Edits to a minibinder against a Flavobacteriales HPt domain-containing protein

The target, an HPt domain-containing protein from a Flavobacteriales bacterium, had the sequence MPQRHTDLSTLDRLFKGNRAQVVQWVQLYLEEAPGLFQRVEACLAKGDTDGLRAAAHELRPQAHYLGSARMLELLGLIGNCAGRAGASACTVAVGELLELGRRITAELKADVLGG

The starting 94-residue minibinder had the sequence NKKKKEESEEEEEEKKKETEDHVEAFLDRLKKIIKRLVRQIKEIKKNNKGSKEGKKKIKELIKQLKEMKELKQNEYGDFIKEIFKELEEEEKKD

Here is the predicted structure of the unmutated complex.
Amino acid sequence: MPQRHTDLSTLDRLFKGNRAQVVQWVQLYLEEAPGLFQRVEACLAKGDTDGLRAAAHELRPQAHYLGSARMLELLGLIGNCAGRAGASACTVAVGELLELGRRITAELKADVLGG
Amino acid sequence: NKKKKEESEEEEEEKKKETEDHVEAFLDRLKKIIKRLVRQIKEIKKNNKGSKEGKKKIKELIKQLKEMKELKQNEYGDFIKEIFKELEEEEKKD
Repeated sequence: MPQRHTDLSTLDRLFKGNRAQVVQWVQLYLEEAPGLFQRVEACLAKGDTDGLRAAAHELRPQAHYLGSARMLELLGLIGNCAGRAGASACTVAVGELLELGRRITAELKADVLGG
Repeated sequence: NKKKKEESEEEEEEKKKETEDHVEAFLDRLKKIIKRLVRQIKEIKKNNKGSKEGKKKIKELIKQLKEMKELKQNEYGDFIKEIFKELEEEEKKD
């Protein structure tokens, strides 16, 4: 069994089991998420602490609706770390977030769109 | 106990704000989905009027809009109604 990084049950309930509408929501996430992850990466590279915190904050609802507890955890770590120690202190957590984001994207494309 | 009570109240307020942020983000994305569907229909009517491919795509997009409109019975249904009402009023002005 492939290891799942997402749990779409909240979206299924909100759309009352209409899977086509869950697919629409996921499609827009897949279109918007690369820009958000690029902002996280760019803010880290520039040492832009406020920008990193804002980008991580914007990603938190996405992690919630995709049902990714690990993504929520990483986004919280980045927010706290950037606030306490500045953006450059978040290199490891951002690296883990970007890898998880790639895996979630692949999972959603395979399980939601490719099916 | 005073400090402990203040920390509990701060935790509760933070959770409420987090919930409100999540609801707002969901509604913003939902509104974007609906607006995107409407915009795609308008663009195809403008650019591909009369083509068989354009007519087929418009039918698909209208079906998707109808399914979104029929969500009005879920907990976000009132917001969905307001989105469609706003779009209809924009069309009257044009």

The site was mostly helical. It held a nonpolar patch of target L11, L14, F15, W25, L28 and Y65, bordered by polar groups including Q24, E31, E32, R60 and H64. Binder helix 1 made most of the starting contacts. All structures, and all verdicts on whether binding rose, fell or held, were computed rather than measured. Each variant was built on the best design so far, called the template, and compared with it.

The first variant was R36→Y/Q64→Y. R36, in helix 1, had formed a salt bridge with target E31, and Q64, in helix 2, a hydrogen bond with target Q24. The pair was predicted to weaken the interaction greatly. No reliable bound arrangement emerged. Trading flexible polar side chains for rigid rings probably suited this polar edge poorly, though neither edit could be blamed separately.

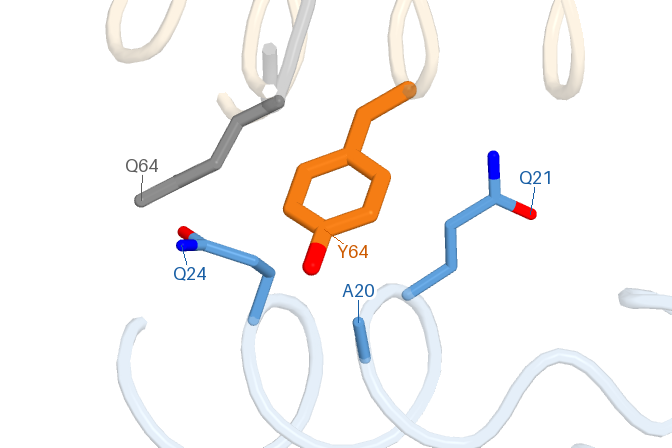
Q64→Y near target A20, Q21 and Q24, with the old side chain gray, the new one orange and target residues blue. Dashes in these pictures mark polar contacts in a single prediction; the text goes by what most predictions agree on, which may be fewer bonds.

F26→D changed a helix 1 residue that had rested against target L11, L14, F15, W25 and Y65. Carrying it, the binder was predicted to bind far worse than the template. It could not be placed on the target with confidence. Aspartate probably left the pocket underfilled while burying a charge with no partner.

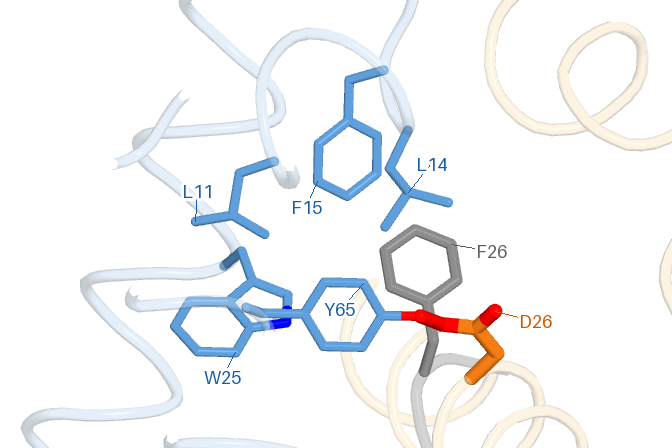
F26→D with target L11, L14, F15, W25 and Y65.

E67→K reversed a charge in helix 2, where the glutamate had only grazed target N18 and Q21. Taken alone, this variant was expected to bind about as tightly as the template, which was retained. Lysine grazed the same residues, and binder H22 lost contact with target P61. Charge seemed to matter little at this peripheral spot.

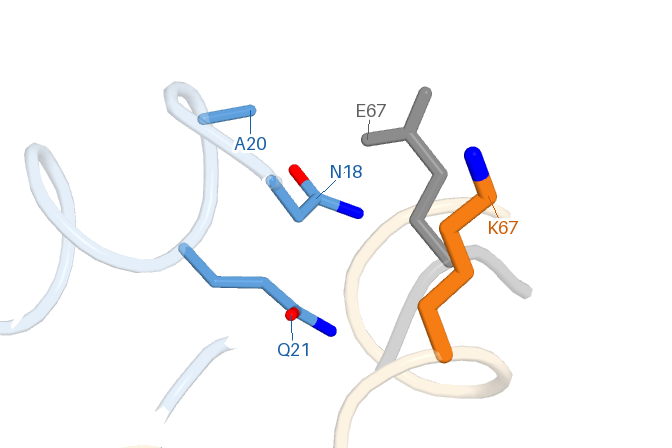
E67→K with target N18, A20 and Q21.

R29→E/E67→P paired the same peripheral position with one in helix 1. R29 had lain against target W25, L28 and Y29, with a salt bridge to E32 and a hydrogen bond to Q62. From the modelling, it seemed that this variant bound far less strongly. Its placement was uncertain. Glutamate may have repelled target E32, proline may have disrupted helix 2, or both.

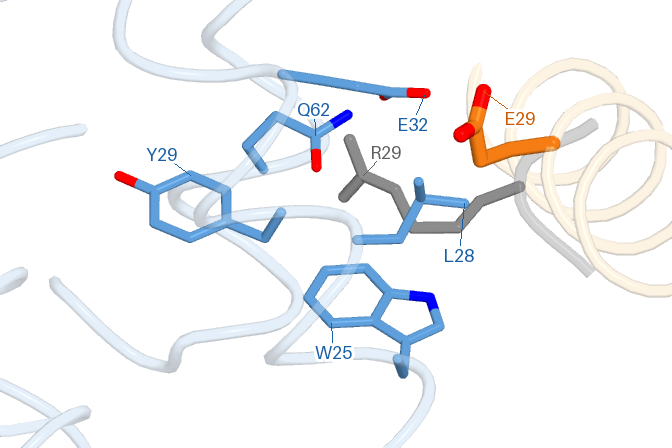
R29→E, laid onto the earlier design's pose, with target W25, L28, Y29, E32 and Q62.

L30→D replaced a helix 1 leucine that had touched target F15. The variant's predicted affinity was much lower than the template's. Again no dependable complex was obtained. A carboxylate beside the target's aromatic ring would be costly to strip of water, and the leucine may also have supported the binder's own core.

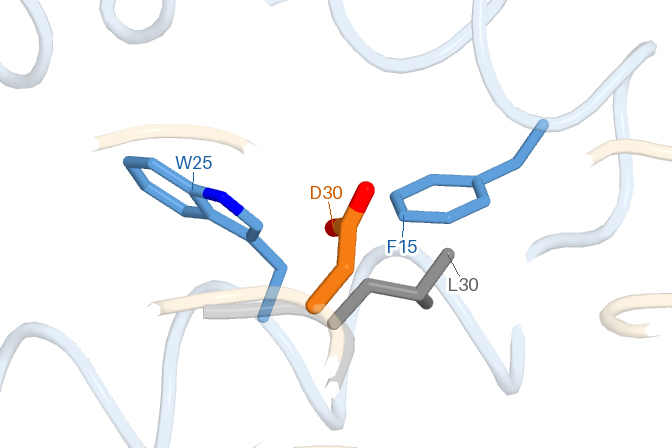
L30→D with target F15 and W25.

Next came A25→I/E67→Y. A25, in helix 1, had touched target P61, while E67 had skimmed target N18 and Q21. Relative to the template, computed affinity was neither raised nor lowered, and the edits were left behind. I25 still met target P61. Y67 settled against target N18 and Q21 and hydrogen-bonded to the F15 backbone, while binder R29 lost its bond to target Q62. Both positions apparently had room, but the extra bulk brought no net gain.

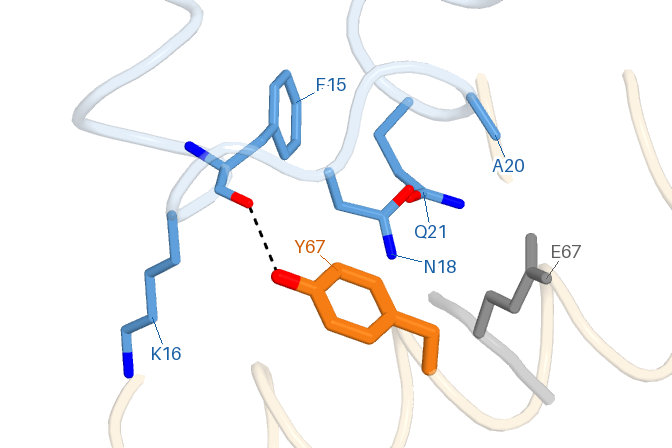
E67→Y with target F15, K16, N18, A20 and Q21.

E88→L altered a helix 3 residue that had made no lasting contact with the target. This edit was predicted to strengthen the interaction greatly, and the variant became the template. L88 itself only brushed target H64, but binder L71 and Y76 gained contact with target K16, and binder R36 lay closer against target E31. So light a touch hardly explained the gain. Leucine may have helped seat helix 3, which in this template ran along target R13, L14 and H64.

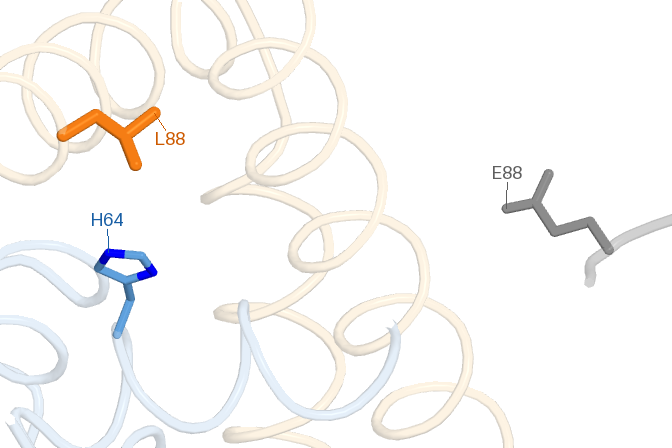
E88→L with target H64, the old binder laid onto the new pose.

L71→E changed a helix 2 residue that had leaned on target F15 and K16. With it, the binder was expected to bind far worse than the new template. E71 hydrogen-bonded to target Q21 instead, and binder Y76 lost both its bond to the target L14 backbone and its contact with K16. One polar bond was apparently a poor exchange for nonpolar cover over target F15.

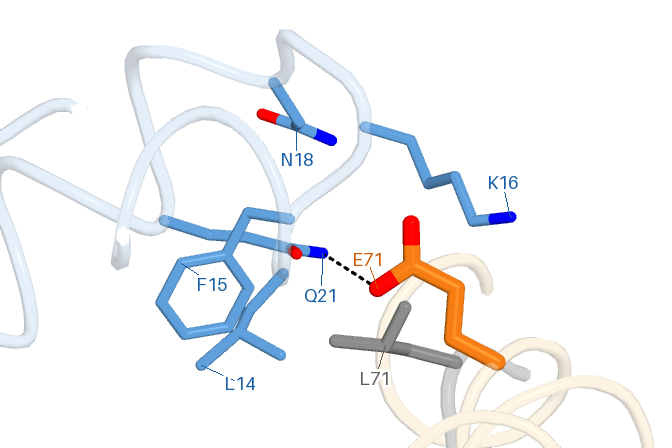
L71→E with target L14, F15, K16, N18 and Q21.

R29→L returned to the helix 1 arginine, which in this template touched target W25 and L28 and bonded to E32 and Q62. On its own, the edit gave predicted binding about as tight as the template's, and it was not kept. L29 met target Y65 instead, and binder H22 lost its hydrogen bonds to target H64 and Y65. The salt bridge thus seemed dispensable, with nonpolar contact perhaps compensating. The earlier R29→E/E67→P result was therefore unlikely to reflect loss of that bridge alone.

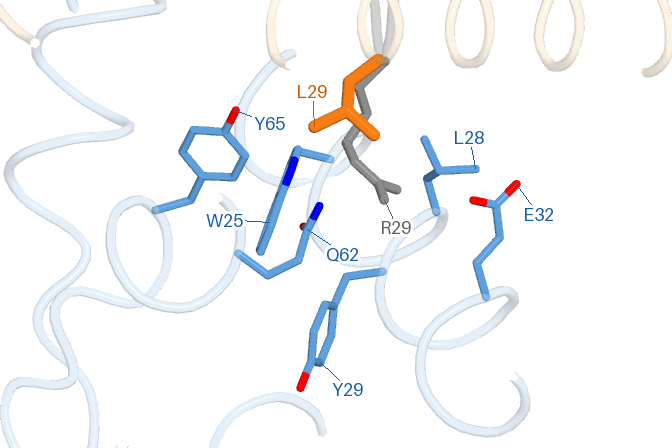
R29→L with target W25, L28, Y29, E32, Q62 and Y65.

R36→W/L87→F introduced two aromatic rings. R36 had hydrogen-bonded to target Q24 and Q27 and paired with E31, and L87, in helix 3, had touched target H64. It seemed from the prediction that the variant bound less strongly than the template. W36 only grazed target Q24, whereas F87 kept target H64 and reached T10. Loss of the arginine's polar network was the likelier cause, consistent with R36→Y/Q64→Y, though position 36 was never edited alone.

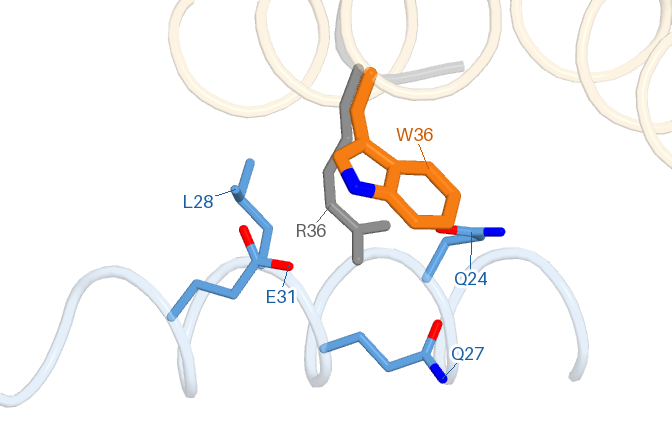
R36→W with target Q24, Q27, L28 and E31.

In E18→P/Y76→F, E18 of helix 1 had formed a salt bridge with target R60, and Y76 of helix 3 had bonded to the target L14 backbone and touched K16. Modelled affinity was far lower than the template's. P18 made no stable contact, and F76 lay against target L14 without the hydrogen bond, as expected from losing the hydroxyl. Polar anchors were gone from both ends of the site, and proline may also have distorted helix 1. Their shares could not be separated.

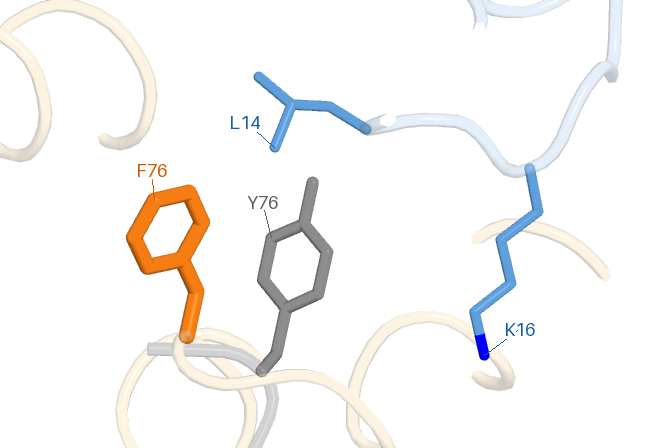
Y76→F with target L14 and K16.

H22→D/E91→D came next. H22, in helix 1, had touched target P61 and H64 and hydrogen-bonded to H64 and, through a backbone bond, Y65. E91, in helix 3, had bonded to target R60 and H64. Relative to the template, predicted affinity was lowered. D22 stayed against target H64 and Y65 and formed a salt bridge with R60, but binder E18 lost its own bridge and D91 held no contact. Aspartate was probably too short at 91, and the new bridge may merely have displaced an old one.

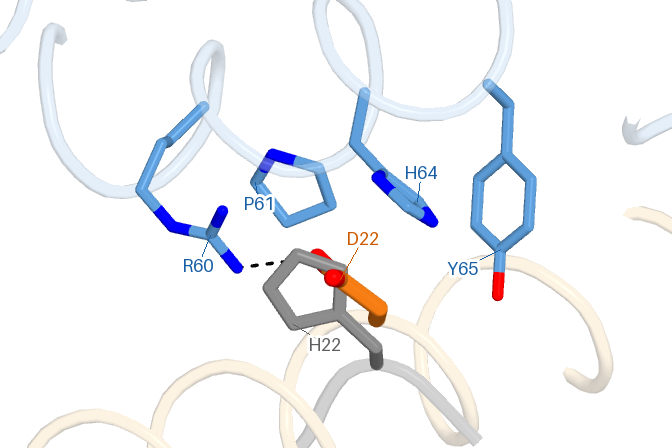
H22→D with target R60, P61, H64 and Y65.

H22→Y/F26→T edited the same histidine, next to target P61, H64 and Y65, together with the phenylalanine set among target L14, F15, W25 and Y65. The combination was predicted to weaken the interaction. Y22 touched target P61 and Y65 but not H64. T26 hydrogen-bonded to target Y65 and kept L14 and W25, but missed F15, and binder F84 lost target L14 and Y65. As with aspartate, a small side chain at 26 probably filled the pocket poorly, although Y22 may have contributed.

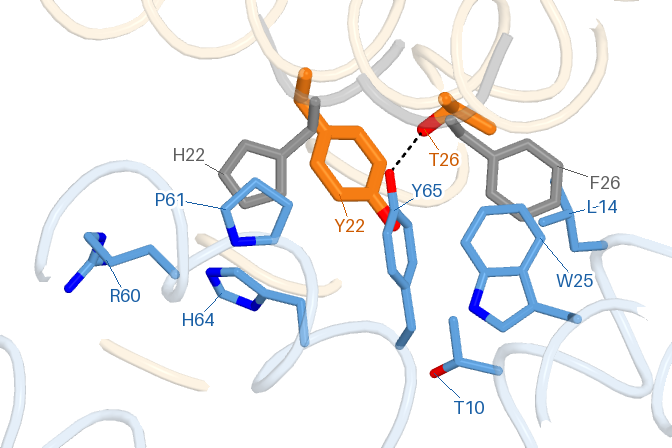
H22→Y/F26→T with target T10, L14, W25, R60, P61, H64 and Y65.

F79→V shrank a helix 3 residue that had covered target R13, L14 and K16. Carrying the valine, the binder was computed to bind far worse. V79 only brushed target L14, and a new salt bridge from binder E75 to target K16 did not make up for it. The broad ring was probably needed to span the leucine and the hydrocarbon stems of its charged neighbors.

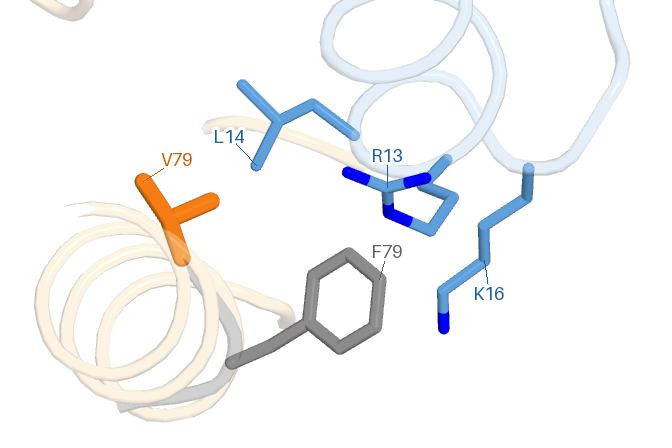
F79→V with target R13, L14 and K16.

I33→V/D94→Q combined an edit in helix 1, where I33 had touched target Q24, W25 and L28, with one at the C-terminus, where D94 had no persistent contact. Together they gave tighter predicted binding than the template, and both were carried forward. V33 kept the same partners, Q94 stayed clear of the target, and binder R29 gained contact with target Y29. Valine may have let helix 1 settle closer, or losing a negative charge may have helped. The contacts did not show which edit mattered.

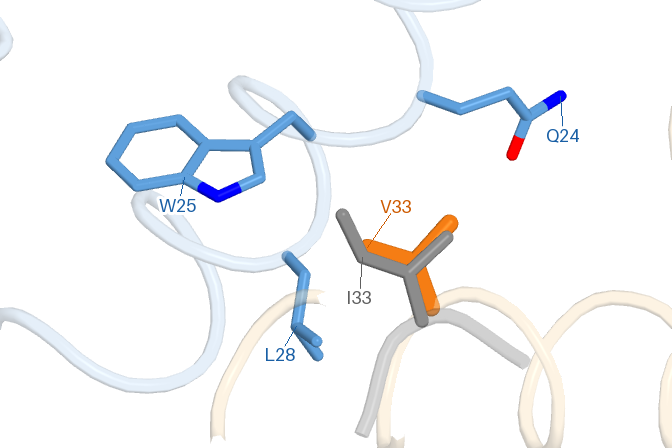
I33→V with target Q24, W25 and L28.

Q40→M/E75→K changed a helix 1 residue that had skimmed target Q24 and a loop residue with no regular partner. The variant appeared, in the model, to bind less strongly than the updated template. Neither new side chain gained a contact, while binder E18 lost its bridge to target R60 and binder H22 its hydrogen bonds. K75 may have been repelled by target K16, but the local contacts offered no clear explanation.

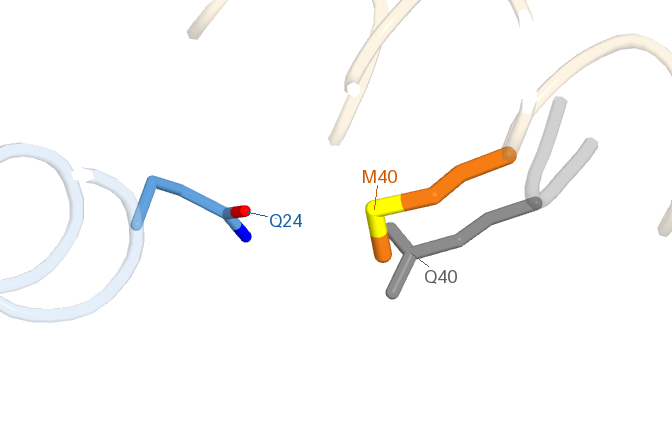
Q40→M with target Q24.

F79→V/E86→Q placed two edits in helix 3, where F79 had rested on target L14 and K16 and E86 had formed a salt bridge with target R13. Predicted affinity was far lower than the template's. V79 had no lasting contact, and Q86 kept a hydrogen bond to target R13 without the charge pairing. Since F79→V alone had caused a large drop on the previous template, it probably accounted for much of this one.

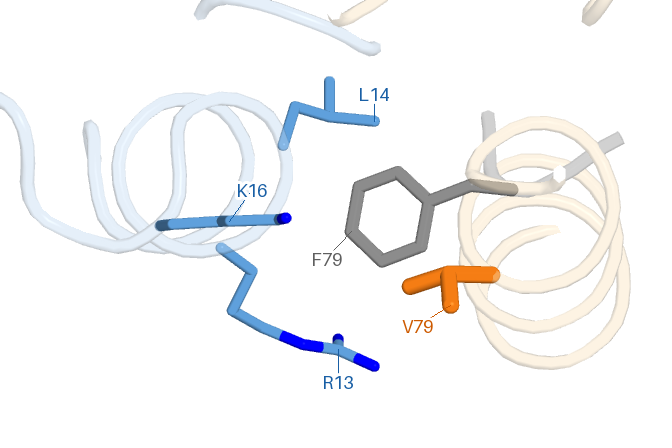
F79→V with target R13, L14 and K16.

M68→F replaced a helix 2 methionine that had lain against target F15 and Q21. Relative to the template, expected affinity was lowered. F68 kept both partners and added target Q24, but binder V33 lost Q24 and binder R29 lost target Y29. The rigid ring may have crowded a space that flexible methionine fitted.

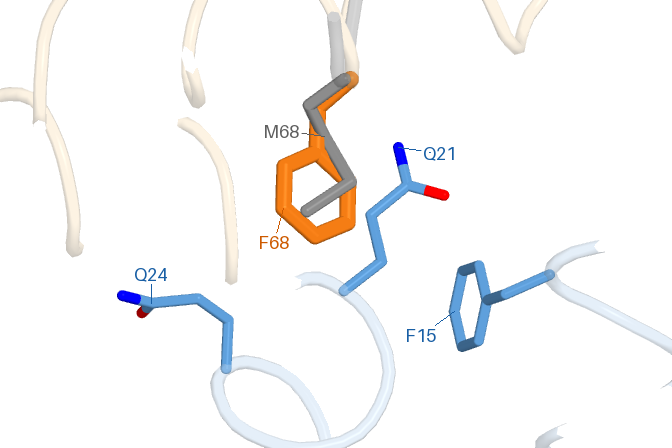
M68→F with target F15, Q21 and Q24.

L37→V shortened a helix 1 residue that had touched target Q24. The edit was predicted to weaken the interaction. V37 still reached target Q24, but farther along the helix binder E18 lost its salt bridge and binder H22 its hydrogen bonds. Valine, shorter and less favorable in helices, may have shifted helix 1, so its tolerance at 33 did not extend to 37.

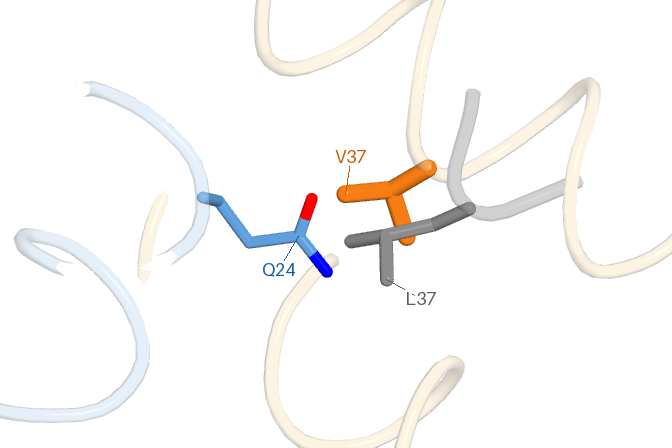
L37→V with target Q24.

The best design overall carried I33→V/E88→L/D94→Q. It was predicted to bind far better than the starting design, with a confidently modelled interface, and its sequence was NKKKKEESEEEEEEKKKETEDHVEAFLDRLKKVIKRLVRQIKEIKKNNKGSKEGKKKIKELIKQLKEMKELKQNEYGDFIKEIFKELLEEEKKQ

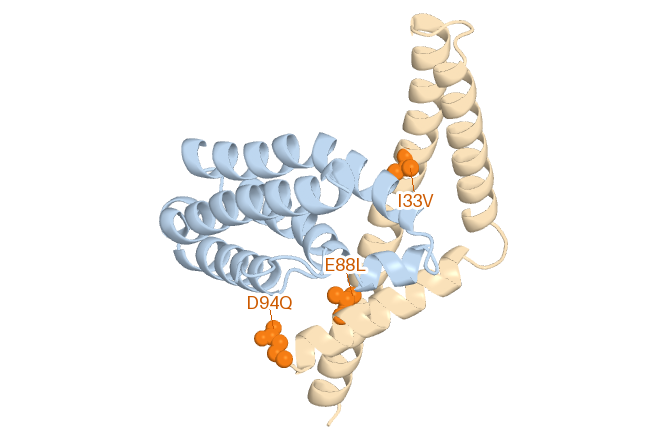
The whole final complex, with the target pale blue, the binder pale orange and side chains that differ from the start as orange spheres.

The predictions favored broad nonpolar cover over target L14, F15, W25 and Y65. On the binder, that meant aromatic rings at 26 and 79, leucines at 30 and 71, and flexible methionine at 68, with I80, I83 and F84 also meeting target L14. They favored leucine at 37, leucine over glutamate at 88 and, as a pair, valine at 33 with glutamine at 94.

Around that core, they favored keeping polar side chains with enough reach: binder R36 for target Q24, Q27 and E31, binder E18 and E91 for target R60, binder H22 for target H64, and the Y76 hydroxyl for the target L14 backbone. That evidence came from paired edits and was less certain. Binder 29 accepted arginine or leucine, and 25 and 67 tolerated larger side chains. The predictions argued against acidic residues facing the nonpolar patch, smaller side chains at 26, 37 or 79, a ring at 68 and, more tentatively, rings at 36 or prolines within helices.